# Recognition of an ABM domain by a helical minibinder

The surface this binder covers has nonpolar patches, a loop with exposed backbone, and several arginines on neighboring strands and a helix near the C-terminus. It belongs to an ABM domain-containing protein from Rhodobacterales.

Target sequence: MPIVAVGGLMPHPLRLGRFIALSQDSLKQASAHPGNLHAATHLFGVRAWSLTVWQDTAAMQDYARTGAHLQAMREISKVALASRFHRYPSDVVPSFAEARAVWLRAGRAD

Starting binder, 85 residues: SLEELEREYLDREEARLPPDKRRLFRAVRRFDFSDGRREDFTDEDLDIVREALETVARVLAGDDPARQAAAVAEKRAEFDALVRQ

Backbone model:
Amino acid sequence: MPIVAVGGLMPHPLRLGRFIALSQDSLKQASAHPGNLHAATHLFGVRAWSLTVWQDTAAMQDYARTGAHLQAMREISKVALASRFHRYPSDVVPSFAEARAVWLRAGRAD
Amino acid sequence: SLEELEREYLDREEARLPPDKRRLFRAVRRFDFSDGRREDFTDEDLDIVREALETVARVLAGDDPARQAAAVAEKRAEFDALVRQ
């Protein structure tokens, strides 16, 4: 079952150079991963989004816990003011707009 | 609406930050949504946001220095107009 992983982040404005470098390295790792079906980032103003799609949960977890993405997660509290990641099963690669809508609905605060 | 859900998310994240990061979050957030108010921010906060927005513009313009300079100049003009509102 394919898995979509979508993240929404607010980069720290004083650490934006490092944020972008980590994001680009993570995107390269995702795109090269044999279980990857899609990888993209989207920037709107200073807001940042990641969208990756994986053939299964094991592939997504292998990506998330190794290499450049692991390094990004280790530094995330220093390079981002806010971050939230959501994953969900999907038979298709969603558009960014569709993935963002799912992310917004899933993250509603109690 | 999706706009309401996004506002709720941003309100929640802003509220949970320590004060220094909350000021930065608020400044960036308001200028991303074009609803910034000058009186709520110091000149230093505005300079930080301006430089961040210009950095993104420079990166997105690619490797050509002339295109980078044009993108930065355009972003600065947009930011200055928003601050005056």

Every structure and binding outcome here comes from computation, not measurement. Each variant is compared with its parent, the best design up to that point, and mutations are always in the binder.

## 1. Leu2 and Tyr9

Mutating leucine 2 to tryptophan and tyrosine 9 to arginine is likely a large setback for predicted binding. In the parent's first helix, Leu2 rests on target Ala101 and Leu104, and Tyr9 on target Arg84 and Trp103. The variant has no reliable bound structure. Tryptophan may be too bulky, or the new arginine may be repelled by target Arg84. The parent stays.

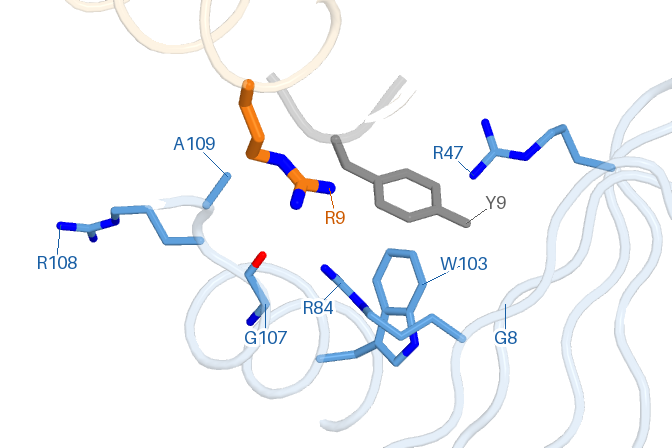
Tyrosine 9 to arginine, laid onto the parent's pose near target Arg84 and Trp103, with the old side chain gray, the new one orange and target residues blue. Dashes in these pictures mark polar contacts in a single prediction; the text counts only contacts that most of the models share.

## 2. Leu5 and Asp32

With leucine 5 changed to tyrosine and aspartate 32 to leucine, the binder is predicted to bind much worse, and the pair is dropped. The parent's Leu5 lies against target Leu104, Arg105 and Arg108, while its Asp32, in helix 2, hydrogen-bonds to the backbone of target Val46. A leucine side chain cannot make that bond, which may help explain why no convincing complex emerges.

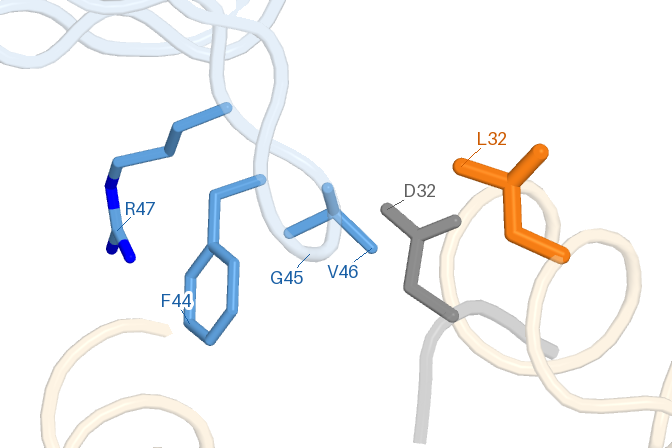
Aspartate 32 to leucine, beside target Phe44, Gly45, Val46 and Arg47.

## 3. Leu2 and Asp32

When leucine 2 becomes phenylalanine and aspartate 32 becomes isoleucine, the binder's hold is predicted to loosen. Binder Phe2 keeps target Ala101 but loses Leu104. Binder Ile32 touches target Val46 without the hydrogen bond, and binder Val28 and Leu53 both lose contact with that valine. New packing by binder Tyr9 and Leu10 apparently fails to compensate, so the parent remains.

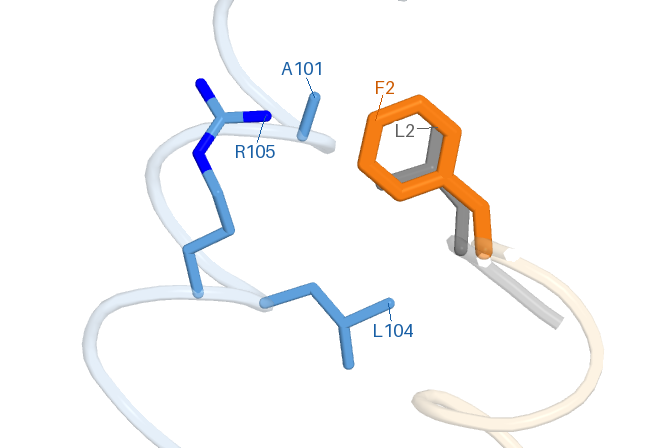
Leucine 2 to phenylalanine, with target Ala101, Leu104 and Arg105.

## 4. Tyr9 and Glu51

Changing tyrosine 9 to leucine and glutamate 51 to aspartate is likely a wash for computed binding. Binder position 51 has no lasting target contact in either form. Binder Leu9 trades target Arg84 and Trp103 for Leu104 and Gly107, and the binder shifts. Its Glu13 gains a salt bridge to target Arg47, while its Ile48 leaves target Pro13 and Leu14. Gains and losses seem to cancel, and the parent is kept.

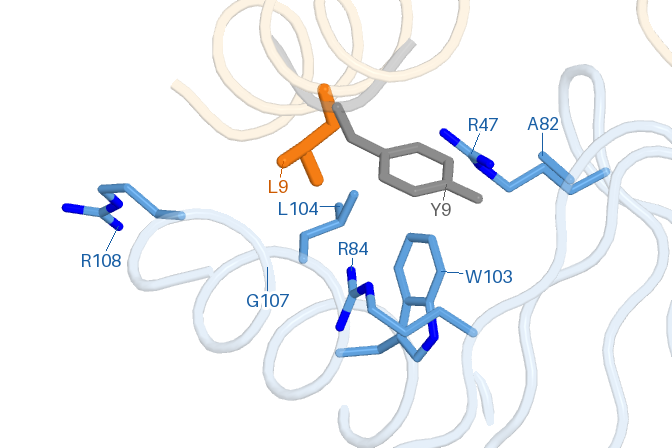
Tyrosine 9 to leucine, among target Arg84, Trp103, Leu104 and Gly107.

## 5. Asp32, Ile48 and Glu78

With aspartate 32 mutated to leucine, isoleucine 48 to glycine and glutamate 78 to glutamine, predicted binding is far worse. No dependable pose is found, and the variant is discarded. Binder Glu78 has no steady target contact to lose, but leucine again removes the hydrogen-bonding group at 32. Glycine takes away the side chain covering target Pro13 and Leu14 and may also destabilize the binder's third helix.

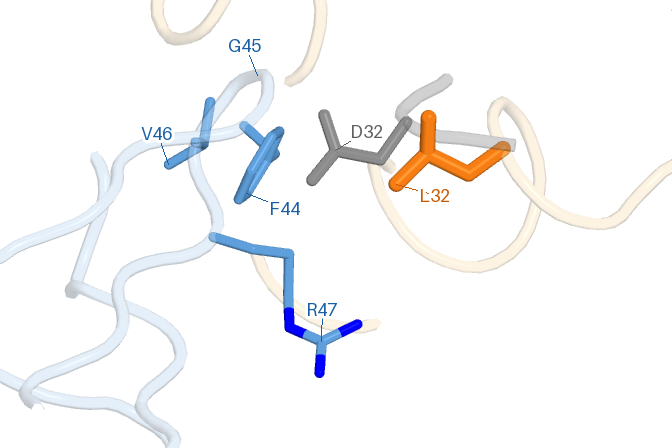
Aspartate 32 to leucine, superimposed on the parent's pose at target Phe44 through Arg47.

## 6. Leu2 and Glu13

Once leucine 2 is phenylalanine and glutamate 13 is aspartate, the hold is expected to loosen sharply. The parent, which is retained, sets Glu13 against target Ala82. Aspartate keeps the charge but has less reach and favors helices less. The variant's placement is uncertain, whereas phenylalanine allows a defined complex in variant 3, so the combination may be responsible.

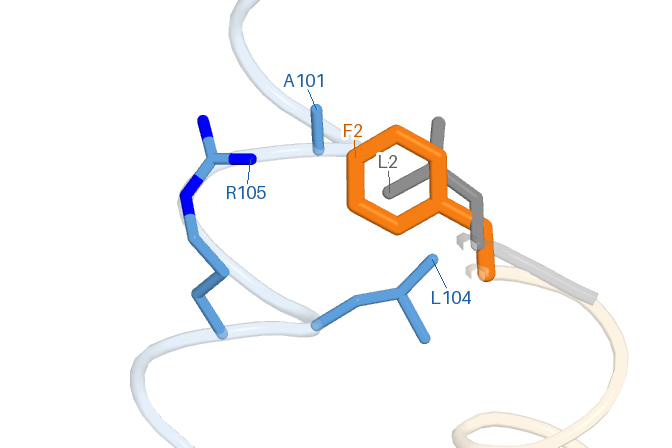
Leucine 2 to phenylalanine, near target Ala101, Leu104 and Arg105.

## 7. Glu6 and Glu13

Mutating glutamate 6 to alanine and glutamate 13 to glycine is predicted to be a severe setback, with no credible binding pose. The parent's Glu6 forms salt bridges with target Arg47 and Arg100 and leans on Leu104. Alanine cannot pair with arginine, and glycine leaves no side chain to meet target Ala82. Removing two acids opposite a basic surface is a plausible cause, and neither mutation is kept.

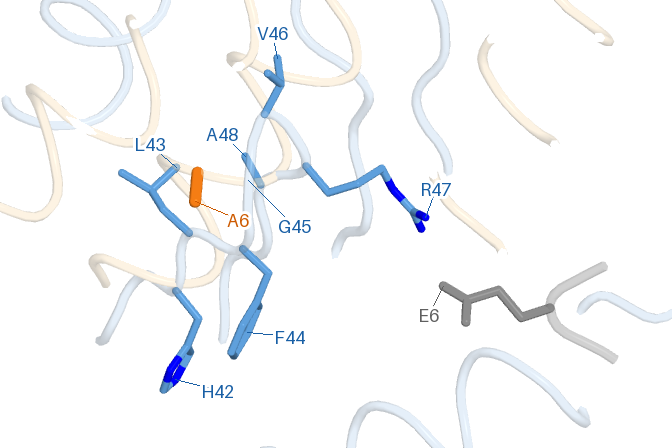
Glutamate 6 to alanine, overlaid on the parent's pose, with target residues His42 through Ala48.

## 8. Asp32 and Ile48

With aspartate 32 changed to glutamine and isoleucine 48 to valine, the binder is predicted to bind better. Binder Gln32 hydrogen-bonds to the backbone of target Phe44 as well as Val46, and lies against Gly45. Glutamine is longer than aspartate and can both donate and accept hydrogen bonds, which suits exposed backbone. Binder Val48 preserves the contacts with target Pro13 and Leu14. The richer bonding may explain the gain, although neither mutation is tested alone. This variant becomes the parent.

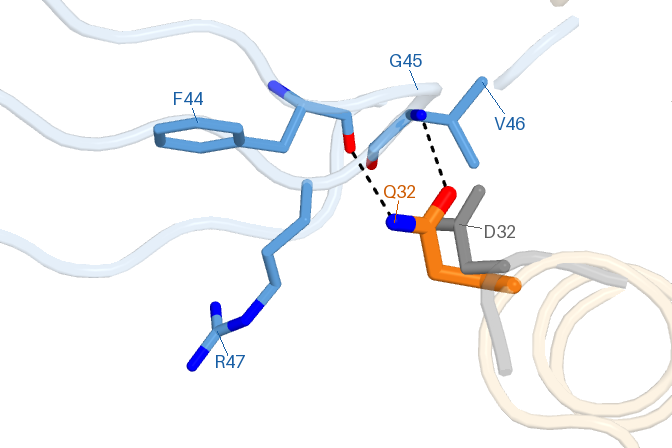
Aspartate 32 to glutamine, alongside target Phe44, Gly45, Val46 and Arg47.

## 9. Leu10 and Ala52

If leucine 10 becomes isoleucine and alanine 52 becomes valine, the predicted hold weakens greatly. In the parent, Leu10 touches target Met10, and Ala52 sits against target Pro13. Both replacements branch close to the backbone, which is less comfortable in a helix, and valine may crowd the proline. Without a trustworthy complex these remain inferences. The parent is unchanged.

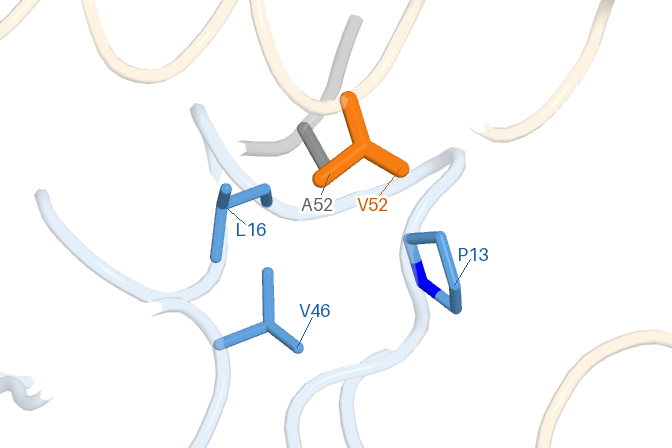
Alanine 52 to valine, with target Pro13, Leu16 and Val46.

## 10. Glu6, Leu24 and Val59

Changing glutamate 6 to alanine, leucine 24 to tyrosine and valine 59 to isoleucine is likely very costly for modelled binding, and all three are set aside. As in variant 7, the binder loses its partner for target Arg47 and Arg100 and has no well-defined pose. Tyrosine may also fit poorly where binder Leu24 meets target Pro13. The parent's Val59 only grazes target Ile20.

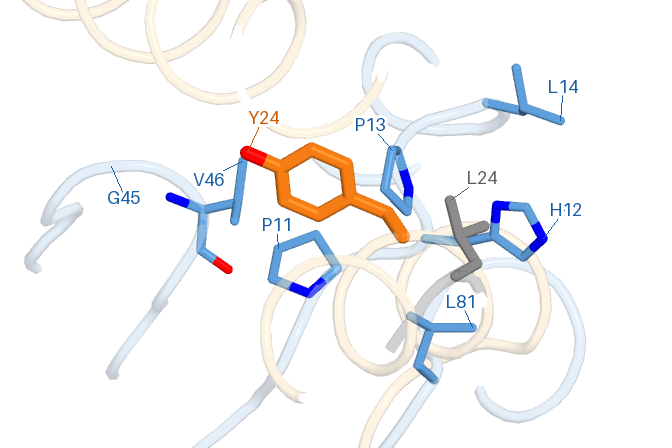
Leucine 24 to tyrosine, placed on the parent's pose near target His12, Pro13 and Leu14.

## 11. Arg16, Asp20 and Val56

With arginine 16 mutated to lysine, aspartate 20 to glutamate and valine 56 to serine, the binder is expected to bind better. The first two keep their charges and have no steady target contact before or after. In helix 3, Val56 touches target Leu16, Leu43 and Gly45. Serine gives up the leucines but hydrogen-bonds to the Gly45 backbone, while binder Leu60 picks up target Leu43. A second polar anchor on this loop is a reasonable, though unisolated, explanation. All three mutations carry forward.

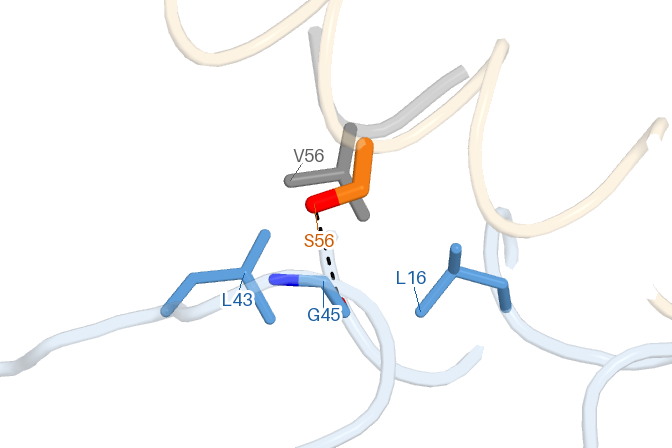
Valine 56 to serine, with target Leu16, Leu43 and Gly45.

## 12. Asp45 and Val59

When aspartate 45 becomes glutamate and valine 59 becomes alanine, the hold is predicted to slacken considerably. The smaller alanine only brushes target Ile20, which valine packs against in the current parent. Binder position 45 makes no steady target contact either way. Farther off, binder Leu10 and Phe33 lose target Met10, and binder Leu53 loses target Gly45, suggesting a wider disturbance. The pair is not adopted.

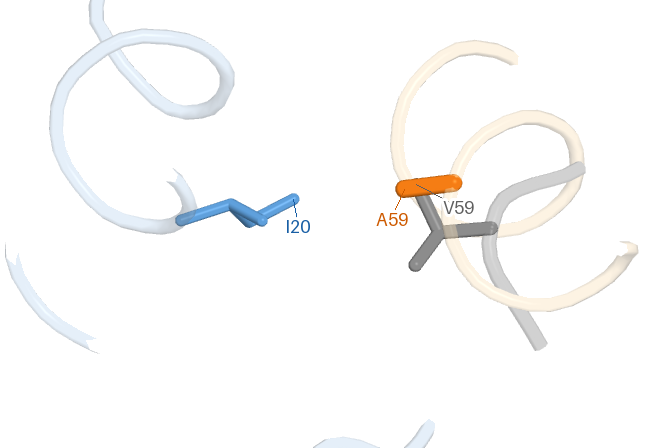
Valine 59 to alanine, opposite target Ile20.

## 13. Glu13, Gln32 and Leu53

Mutating glutamate 13 to aspartate, glutamine 32 to glutamate and leucine 53 to isoleucine is likely a major setback for predicted binding. Binder Glu32 loses the backbone bonds to target Phe44 and Val46, perhaps because a carboxylate cannot donate hydrogen bonds. Binder Ile53 leaves target Gly45 and Val46. In the shifted complex, binder Asp13 pairs with target Arg47, and binder Tyr9 bonds to the backbone of target Gly107 and Arg108. These gains seem a poor exchange for the loop contacts, and the parent stands.

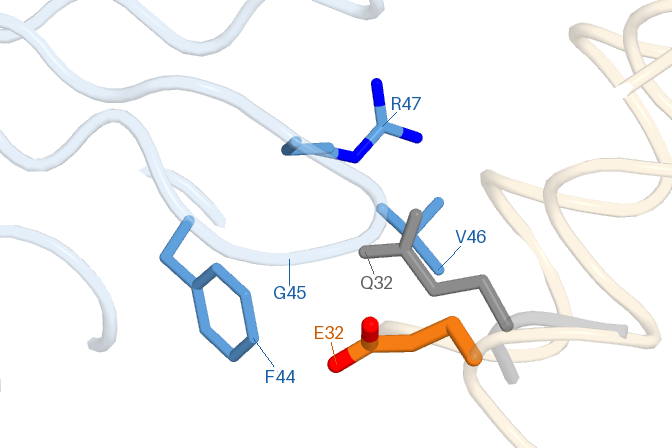
Glutamine 32 to glutamate, next to target Phe44, Gly45, Val46 and Arg47.

## 14. Val59 and Asp63

With valine 59 changed to alanine and aspartate 63 to proline, the binder is predicted to bind better, and this variant takes over as parent. Binder Ala59 lightly touches target Ile20 and Leu43. Binder Leu17 gains target Leu81, while binder Leu10 loses target Met10. Neither residue at binder position 63 holds a target contact, though proline may stiffen that loop. The contacts do not clearly explain the gain, but comparison with variant 12 shows that the outcome depends on what accompanies Ala59.

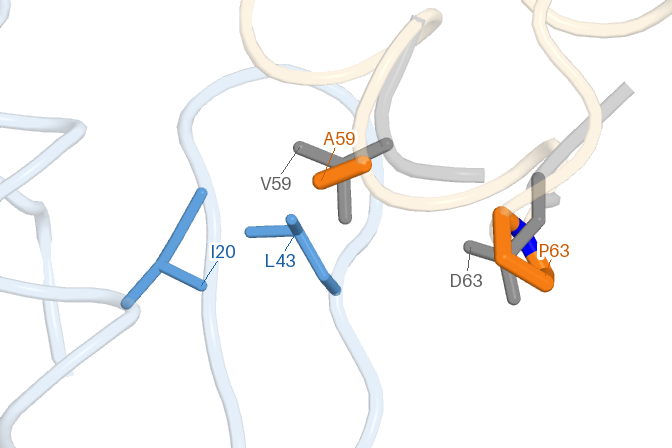
Valine 59 to alanine and aspartate 63 to proline, with target Ile20 and Leu43.

## 15. Pro18, Asp45 and Ala77

Once proline 18 is aspartate, aspartate 45 is glutamate and alanine 77 is arginine, the computed hold is much looser. None of these positions steadily touches the target, before or after. Binder Leu24 loses target Pro13, and binder Phe33 loses target Met10 and Arg47, although binder Val28 and Ala59 gain packing. Any effect is presumably indirect, through the binder's own shape. The parent stays.

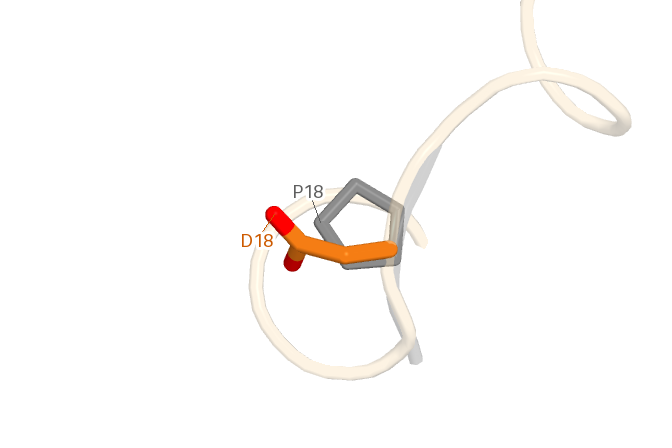
Proline 18 to aspartate, with no target residue near enough to be drawn.

## 16. Arg12, Phe25 and Val28

Changing arginine 12 to tyrosine, phenylalanine 25 to lysine and valine 28 to isoleucine is predicted to be a large step backward, leaving no reliable binding pose. Tyrosine removes a like-charge approach between binder Arg12 and target Arg84. However, the parent's Phe25 covers target Met10 and Leu81, and its Val28 also meets Met10. Putting a charged lysine on this nonpolar patch is the most evident suspect. None of the three is retained.

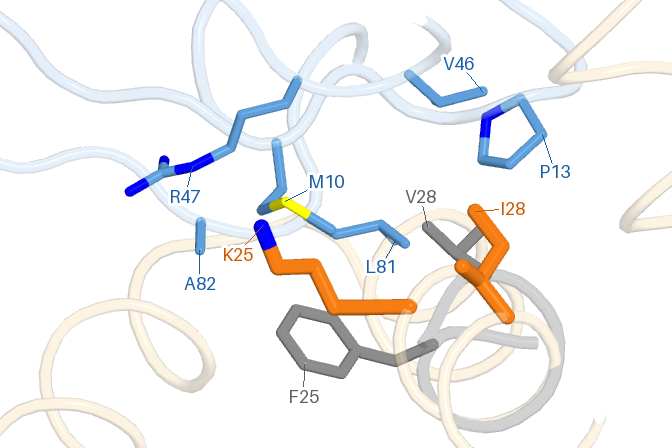
Valine 28 to isoleucine and phenylalanine 25 to lysine, laid onto the parent's pose near target Met10, Pro13 and Leu81.

## 17. Asp45 and Ala77

With aspartate 45 mutated to glutamate and alanine 77 to arginine, the binder is expected to bind far worse, so the parent remains. Neither position has a steady target contact. Binder Val28 gains target Pro13 and binder Leu17 loses target Leu81, which hardly explains so large a decline. Binder Glu45 is shared with variants 12 and 15, making it suspect, though it is never tested alone.

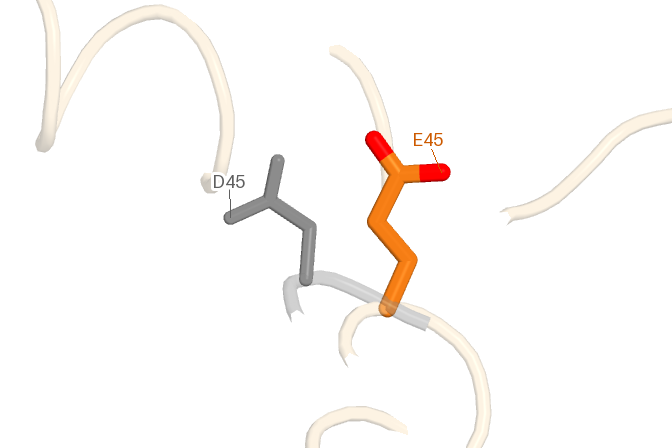
Aspartate 45 to glutamate, with no target residue within drawing range.

## The resulting design

Variant 14 is the best overall, with a confidently modelled interface and predicted binding far better than at the start. It carries the mutations of variants 8, 11 and 14: Lys16, Glu20, Gln32, Val48, Ser56, Ala59 and Pro63.

Final binder: SLEELEREYLDREEAKLPPEKRRLFRAVRRFQFSDGRREDFTDEDLDVVREALETSARALAGPDPARQAAAVAEKRAEFDALVRQ

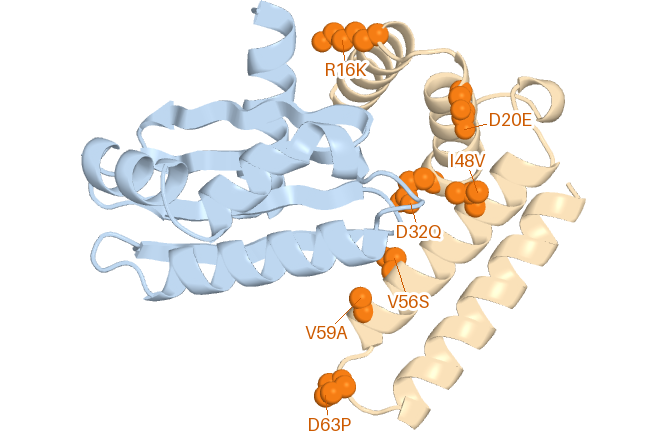
The whole final complex, with the target pale blue, the binder pale orange and side chains that differ from the start as orange spheres.

## What this target wants

The predictions favor neutral hydrogen-bonding side chains along the target's exposed backbone: binder Gln32 for target Phe44 and Val46, and binder Ser56 for target Gly45. At the target's arginines they favor acids, with binder Glu6 bridging Arg47 and Arg100, and binder Glu8 pairing with Arg108.

Nonpolar packing supplies most of the rest. Binder Leu2 and Leu5 flank target Leu104, and binder Phe25, Val28 and Phe33 cover target Met10. Binder Leu24, Val48 and the small Ala52 surround target Pro13, while binder Leu53 rests on target Gly45 and Val46. Binder Tyr9 lies on target Arg84 and Trp103, although a leucine there appears tolerable.

In the binder, the predictions argue against aromatics at positions 2, 5 and 24, a nonpolar residue or glutamate at 32, positive charge at 9 or 25, loss of Glu6, shortening of Glu13, and glycine in the contacting helices. They also favor keeping Asp45, even though it has no steady target contact. Because every variant combines mutations, each of these preferences is an inference from the company in which it appears.